Q: The target is UvsY, with this sequence: MNLENILAEWQVDCRIDPSSIDESSRCTPELHAKYLGLLSNTKLKLKQAEFKQKDLMKSKWLWYQGKMPYEEVIELGWEPDPFNGLKILKGEMEHYIEADPELVASEARIEYLKTCIDTLKEIVENLKWRHQTIGNIIRWKQFEAGF

The starting antibody Fv, numbered sequentially along its heavy (HC) and light (LC) chains, is: VH: QVQLQQSGADLVRPGASVKLSCTASGFTYTNQFDHWVKQRPEQGLEWIGRINEYIGVPKYAPKFQDKATLTADTSSNTAYLQLSSLTSEDTAVYYCGRYKKSISWGQGTTLTVSS VL: DIVMTQSQKLMSTSVGDRVSITCKASQIIKDVVAWYQQKPGQSPKPLIYLESKRATGVPDRFTGSGSGTDFTLTINNVQSDDLADYFCLQYFSQPYTFGAGTKLELK

The two are predicted to dock like this:
């Protein structure tokens, strides 16, 4: 599930049909279970992504420092010389690590998952208040009918 | 052991695009690279590029920079090779492979580009 | 790009012989060479990685050797099942490049 799909499904699921309020009310626990499941699964994916980022950072640090055995470098699919023959000063190393495409992409994935989690948290919070919204609709309908 | 299942043979017209798939069975590796190669009888094996399946960062051989697009979907354990602006030169068998010490290959996908 | 040259396109042999297939790199690539076997209608099968290490399930009669730019795949006690195409691959520097292949056939 990606963020676009989460939002598209929520646009449908958030509807409350005034002509079938009983069905809208009965769906609330099912909607809560659905989005709580998505939230929990996305949190697990975030934890896995964070562990993978730590492991990647360690490997990249060793690679840039020249401390990784070249057989391991090749197994990871990296070139043996991360600087392609350039001589690098001590202060320049940090810039190469900060701009490393795989590290940048891994961090971007973490931020994406955090955004998905924030969105799902708002959906679950909205569902916690759905009974109040339905109650207000019922009270308005009673008012219109003279009860 | 990783088993790689590639999409079936395809027959396409020049100028079209095609997306070939490669699905791993069994389990997901955190540091897997999916490699793609092209094989023609007279030109042999040519490395197209590789993608880190988890991170999604591709690298291409210069010859394929404007022809191929590599993507990956970690949720389905599937890597994709998209080939654009197809010509008769793109008629080949395409292999995907996963790199661990050496590349272990899928069964190949035959692509035929014919008018 | 690093060019991998297999000077022999076809080698004829007999069962029980010792065969050496050579591959030459256009520059020094250390020991980052692999060898693959391919039979008609099949995908390449890994034999040797990092110049001399056998892939899982590969018999001891397949050995790899060489250094720097000159690499050799040796098949001892050739069997009929060994009749195939053999390719070297350098994976020292991207783009990775293959040799053109050497076909091994019976006399």
């Amino acid at each position: 599930m990606n963020l676009e799909n989460i939002l598209a499904e929520w646009q449908v699921d958030c509807r409350i049909d005034p002509s079938s309020i009983d069905e809208s009310s009965r769906c609330t626990p099912e909607l809560h279970a659905k989005y709580l499941g998505l939230l929990s699964n996305t949190k697990l994916k975030l934890k896995q992504a964070e562990f993978k980022q730590k492991d990647l950072m360690k490997s990249k640090w060793l690679w840039y420092q020249g401390k990784m055995p070249y057989e391991e470098v090749i197994e990871l699919g990296w070139e043996p010389d991360p600087f392609n023959g350039l001589k690098i000063l001590k202060g320049e190393m940090e810039h190469y690590i900060e701009a490393d495409p795989e590290l940048v992409a891994s961090e971007a994935r973490i931020e994406y998952l955090k955004t998905c989690i924030d969105t799902l948290k708002e959906i679950v919070e909205n569902l916690k208040w759905r009974h109040q919204t339905i109650g207000n609709i019922i009270r308005w309908k009673q008012f219109e009918a003279g009860f | 052991q990783v088993q790689l299942q590639q999409s079936g043979a395809d027959l396409v017209r020049p100028g079209a695009s095609v997306k070939l798939s490669c699905t791993a069975s069994g389990f997901t590796y955190t540091n897997q690279f999916d490699h793609w190669v092209k094989q023609r009888p007279e030109q042999g094996l040519e490395w197209i590029g590789r993608i880190n399946e988890y991170i999604g960062v591709p690298k291409y051989a210069p010859k394929f920079q404007d022809k191929a697009t590599l993507t990956a979907d970690t949720s389905s354990n599937t890597a994709y090779l998209q080939l654009s602006s197809l010509t008769s030169e793109d008629t080949a068998v395409y292999y995907c492979g996963r790199y661990k010490k050496s590349i272990s290959w899928g069964q190949g996908t035959t692509l035929t580009v014919s008018s | 790009d690093i060019v991998m040259t297999q000077s022999q396109k076809l080698m004829s042999t007999s069962v029980g012989d010792r065969v050496s297939i050579t591959c030459k790199a256009s520059q020094i690539i250390k020991d980052v060479v692999a060898w693959y076997q391919q039979k008609p209608g099949q995908s390449p099968k890994p034999l040797i990685y990092l110049e001399s290490k056998r892939a899982t399930g590969v018999p001891d009669r397949f050995t790899g050797s060489g250094s720097g730019t000159d690499f050799t795949l040796t098949i001892n006690n050739v069997q009929s099942d060994d009749l195939a195409d053999y390719f070297c691959l350098q994976y020292f520097s991207q783009p990775y490049t293959f040799g053109a292949g050497t076909k091994l056939e019976l006399k």

A: The structures and the changes in binding all come from computation, not measurement.

Q: What happens in the first round, with HC K101I/LC Y91H?

A: The pair is predicted to impair binding. In the starting design, HC K101 in CDR-H3 grazes target E75, and LC Y91 in CDR-L3 rests against target I74. The more polar histidine may suit that hydrophobic neighbor poorly, but the variant has no reliable pose to check.

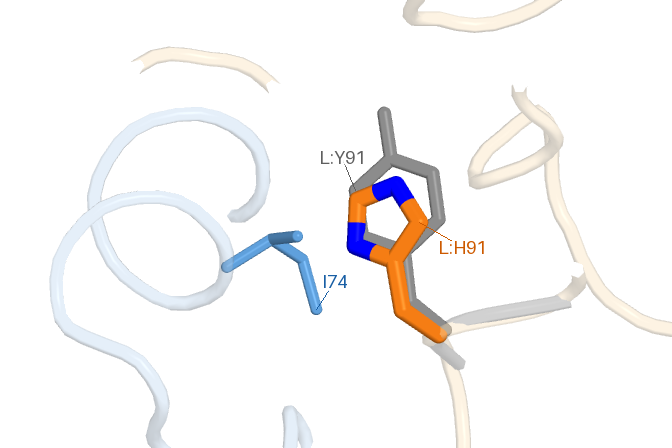
LC Y91H is overlaid on the earlier pose beside I74, with the old side chain gray, the new one orange and target residues blue. Only one of the repeated predictions is pictured each time, with dashes for its possible hydrogen bonds; the text follows the consensus of the predictions, so the two can differ.

Q: What about HC Y99S/LC D31Y?

A: It underperforms in silico. HC Y99 in CDR-H3 lies against target I74 and E75, while LC D31 in CDR-L1 only brushes target Y70. Serine may be too short to replace the tyrosine, though the variant's placement is uncertain.

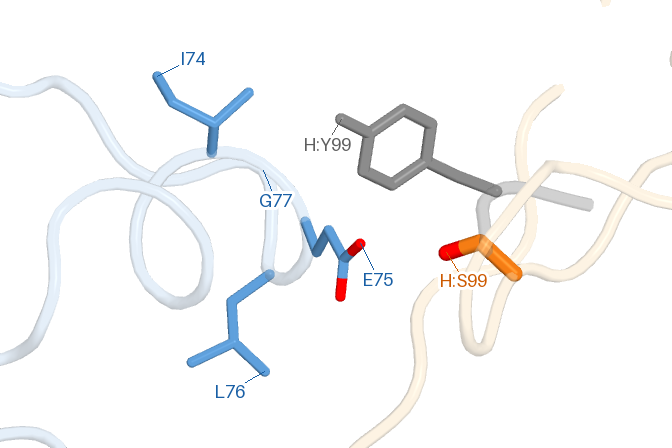
HC Y99S is shown with target I74, E75, L76 and G77.

Q: And HC N31D/HC K100G?

A: That is a predicted loss, so the start remains the working design. HC N31 in CDR-H1 hardly reaches target L76, and HC K100 has no consistent contact. Glycine could loosen CDR-H3, but without a dependable pose the contacts offer no explanation.

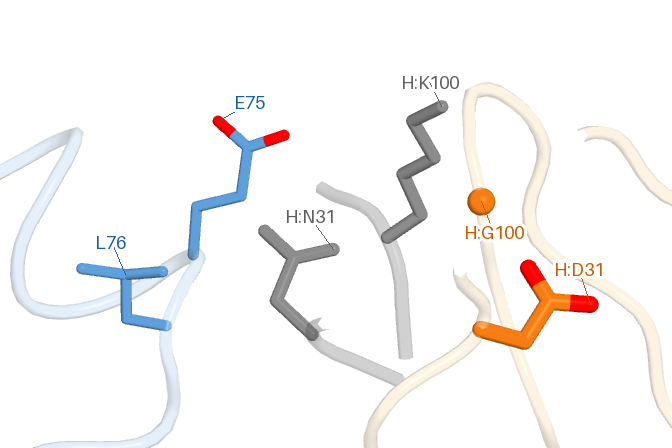
HC N31D/HC K100G is overlaid on the earlier pose near target E75 and L76.

Q: How does HC N31D/LC Y91L fare?

A: It is predicted to improve binding and becomes the working design. HC D31 forms a salt bridge with target K52, which the neutral asparagine could not do. LC L91 keeps the contact with target I74, a natural partner for leucine. Elsewhere, HC R50 gains a hydrogen bond to the backbone of target G77, and LC K30 one to target Y70. HC N31D has now appeared in both a loss and a gain, so its value cannot be separated from its partner's.

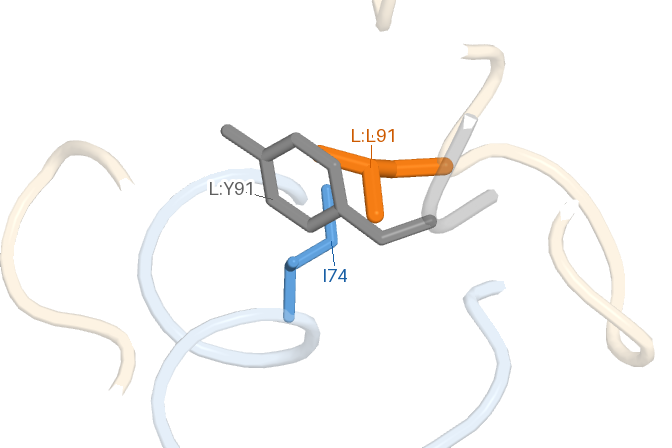
LC Y91L is shown beside target I74.

Q: What does HC I55L/LC Q94L do?

A: It brings a predicted gain, and both substitutions are carried forward. In CDR-H2, HC I55 touches only target A105, whereas leucine spreads across E102, A105 and S106. Branching farther from the backbone may let it fit this helix face better.

In CDR-L3, LC L94 gives up glutamine's hydrogen bond to target G77, stays against E79 and bonds to N84 through its backbone. HC R50 switches its salt bridge from target E102 to E79, and HC N52 picks up a hydrogen bond to E102. Either leucine could be behind the gain.

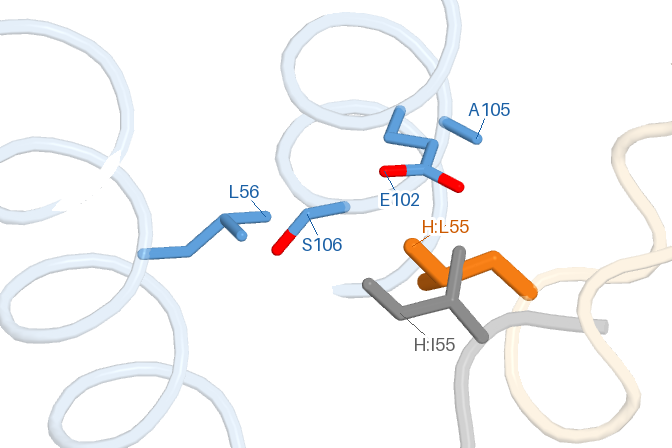
HC I55L is shown with target L56, E102, A105 and S106.

Q: What comes of HC Y99Q/LC S93A?

A: The prediction is essentially unchanged, and the working design stays. HC Q99 preserves the tyrosine's hydrogen bond to the backbone of target I74, though not its packing on I74 and G77. In CDR-L3, alanine lacks the hydroxyl with which LC S93 bonds to target D81. Neither the ring nor that bond seems essential, although new contacts, such as HC F33 against target L76, may compensate.

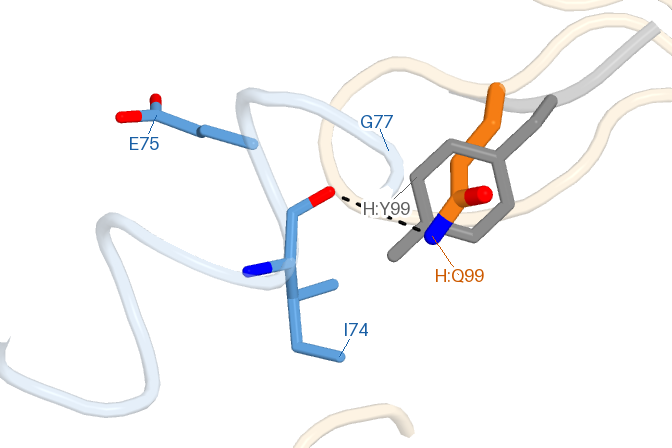
HC Y99Q is shown with target I74, E75 and G77.

Q: And HC Y99R/LC L50Y?

A: This pair is predicted to be harmless but no better, and is not kept. HC R99 both touches target I74 and bonds to its backbone. In CDR-L2, LC L50 sits against I74, while the bulkier tyrosine only skims that helix. Taken with the serine and glutamine variants, this suggests HC 99 needs a hydrogen-bond donor with enough reach.

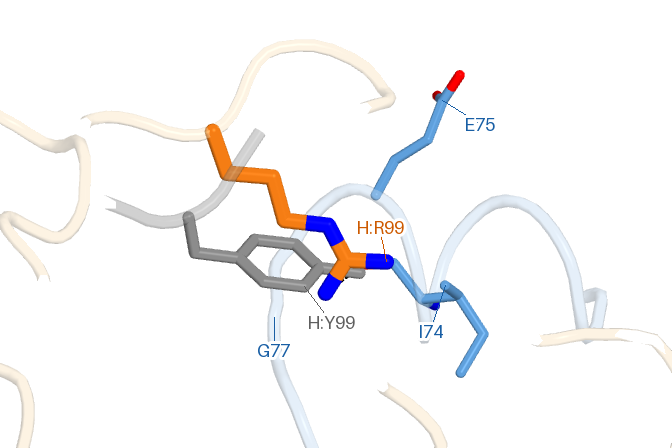
HC Y99R is shown with target I74, E75 and G77.

Q: How about HC V57L/LC D31R?

A: It is predicted to destabilize the complex. In CDR-H2, HC L57 adds target A105 to valine's contacts with P101 and E102. However, LC D31 now nestles against target Y70 and hydrogen-bonds to it, while arginine finds no lasting partner. The HC R50 bridge to target E79 and the HC N52 bond to E102 also disappear. Those losses plausibly outweigh the extra packing.

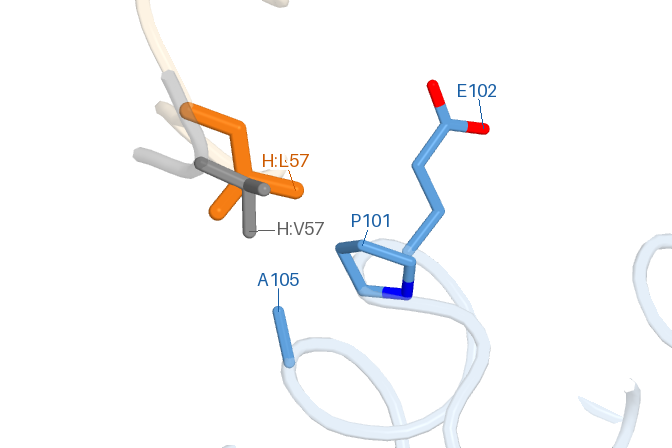
HC V57L is shown with target P101, E102 and A105.

Q: What is the result for HC T30W/HC N52R?

A: A large predicted loss. In CDR-H1, tryptophan covers target K52 and L56, where threonine barely reaches K52. In CDR-H2, HC R52 replaces asparagine's hydrogen bond to target E102 with a salt bridge and also bonds to the L76 backbone. Yet HC R50 and HC K59 both lose their bridges to target E79, and HC L55 leaves A105. The larger side chains may gain their own contacts by displacing more valuable ones.

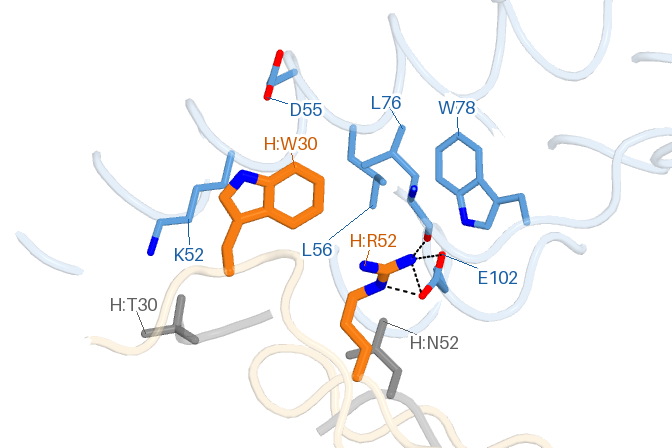
HC N52R/HC T30W is shown with target K52, D55, L56, L76, W78 and E102.

Q: What about LC D31F/LC V32P, both in CDR-L1?

A: It comes out about level in silico, so neither is kept. LC F31 loses the hydrogen bond to target Y70 but covers Y70, I74 and P80. That is the patch LC V32 occupies in the working design, and proline withdraws from it. The ring appears to take over valine's hydrophobic role, making this a trade.

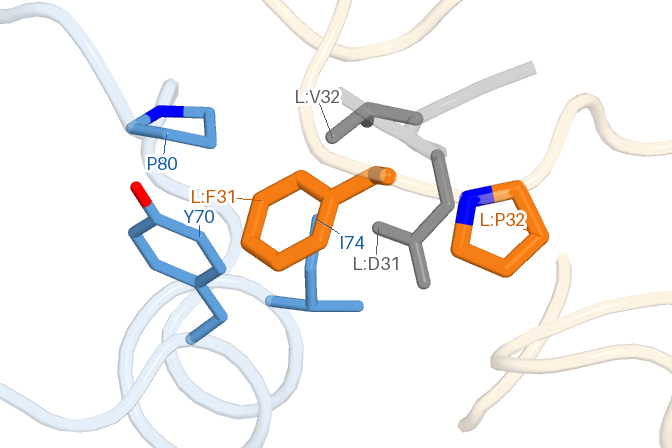
LC D31F/LC V32P is shown with target Y70, I74 and P80.

Q: And HC L55I/LC D31R?

A: It is predicted to impair binding severely. Back at HC 55, isoleucine touches target E102 and A105 but misses S106, and neighboring HC Y54 slips off R109. LC R31 again forfeits the hold on target Y70 and merely grazes E71. The result fits a preference for leucine at HC 55, though the arginine may share the blame.

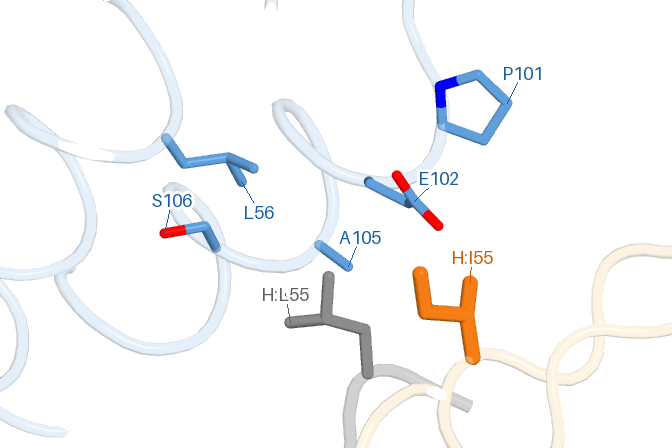
HC L55I is shown with target L56, P101, E102, A105 and S106.

Q: How does HC Y54D/HC K101Y do?

A: It outperforms the working design in silico and replaces it. In CDR-H2, HC Y54 lies against target K52 and R109 and hydrogen-bonds to R109. Aspartate exchanges all that for a salt bridge to R109, a sensible match for a positively charged patch. HC Y101 settles on target I74, whereas lysine scarcely touches E75. Charge pairing and added hydrophobic contact could each contribute.

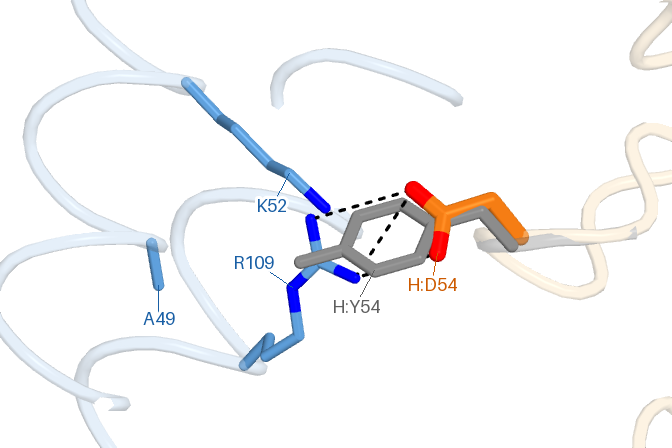
HC Y54D is shown with target A49, K52 and R109.

Q: What happens with HC D54W/HC L55M?

A: The predicted loss is large. Tryptophan removes the charge that pairs with target R109, and flexible methionine replaces the leucine fitted against E102, A105 and S106. Either could unsettle CDR-H2, but the variant cannot be placed with confidence.

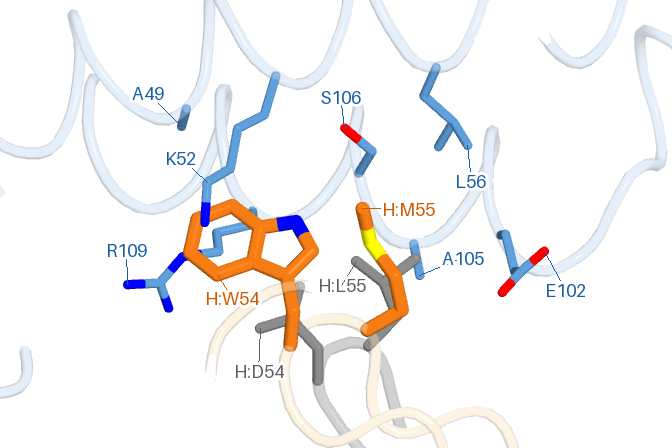
HC L55M/HC D54W is shown with target A49, K52, L56, E102, A105, S106 and R109.

Q: And HC N52D/LC L50R?

A: This is predicted to be very harmful. HC N52 hydrogen-bonds to target E102, and aspartate would put a like charge there. LC R50 would bring a charged side chain to hydrophobic target I74. Both mismatches are inferences, since no reliable pose emerges.

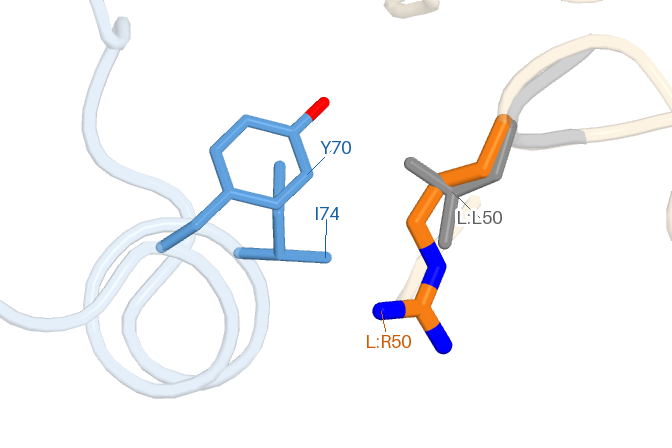
LC L50R is overlaid on the earlier pose beside target Y70 and I74.

Q: What does HC Y101L/LC K30Q give?

A: No appreciable predicted change, and the working design stands. HC L101 leans on target E75 instead of I74, while LC 30 in CDR-L1 only brushes target Y70 as either lysine or glutamine. HC F33 and HC R50 regain contact with target G77. An aromatic ring seems optional at HC 101.

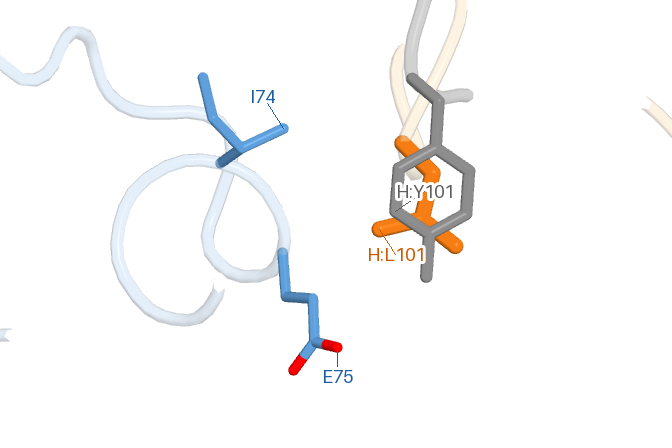
HC Y101L is shown with target I74 and E75.

Q: How about HC L55H/LC F92Y?

A: It underperforms badly in silico. Histidine puts a polar ring where leucine meets target E102, A105 and S106. Tyrosine adds a hydroxyl to LC F92 in CDR-L3, which lies against target P80 and D81 and shares a backbone hydrogen bond with D81. With the new pose uncertain, the cause stays open.

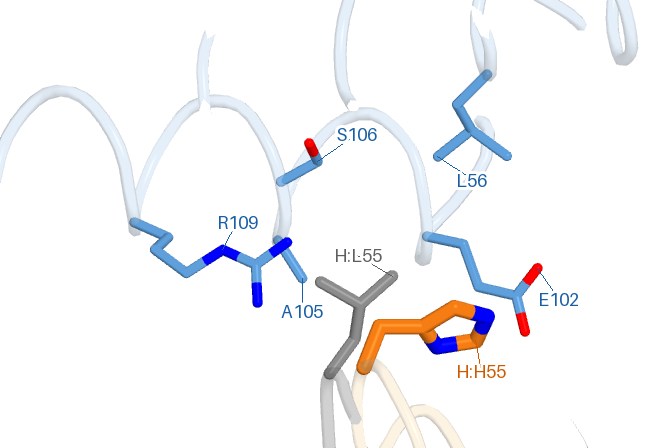
HC L55H is overlaid on the earlier pose with target L56, E102, A105, S106 and R109.

Q: Which design is best overall?

A: The one carrying HC N31D/I55L/Y54D/K101Y and LC Y91L/Q94L. It is predicted to bind far better than the start, with moderate confidence in the modelled interface. Its sequence is: VH: QVQLQQSGADLVRPGASVKLSCTASGFTYTDQFDHWVKQRPEQGLEWIGRINEDLGVPKYAPKFQDKATLTADTSSNTAYLQLSSLTSEDTAVYYCGRYKYSISWGQGTTLTVSS VL: DIVMTQSQKLMSTSVGDRVSITCKASQIIKDVVAWYQQKPGQSPKPLIYLESKRATGVPDRFTGSGSGTDFTLTINNVQSDDLADYFCLQLFSLPYTFGAGTKLELK

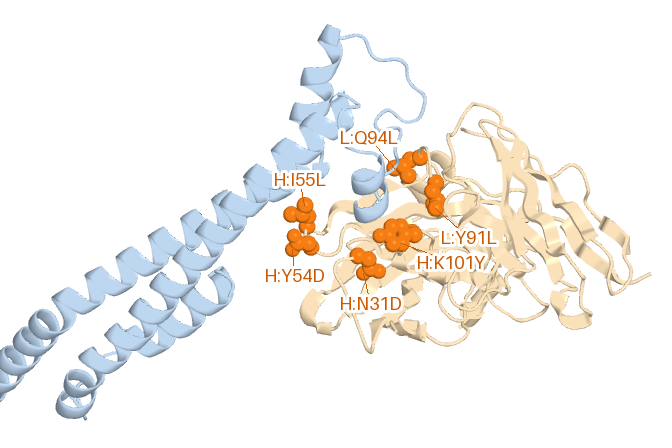
The final complex has the target in pale blue, the binder in pale orange and the side chains that differ from the start as orange spheres.

Q: What does this target want from a binder?

A: Along the target helix from P101 to R109, the predictions favor an acid at HC 54 facing R109, leucine at HC 55 over A105 and S106, and neutral asparagine at HC 52 bonding to E102.

Around target Y70 and I74, they favor hydrophobic cover from LC V32, LC L50 and HC Y101, with a long donor at HC 99 reaching the I74 backbone. Along the target loop from W78 to N84, HC F33, LC F92 and LC L94 supply packing, while positive HC R50 and HC K59 pair with E79.

The predictions disfavor variants that break those E79 bridges, replace HC L55, put either charge at HC 52, or place arginine at LC 31 or LC 50. Because the substitutions come in pairs, each of these preferences remains an inference.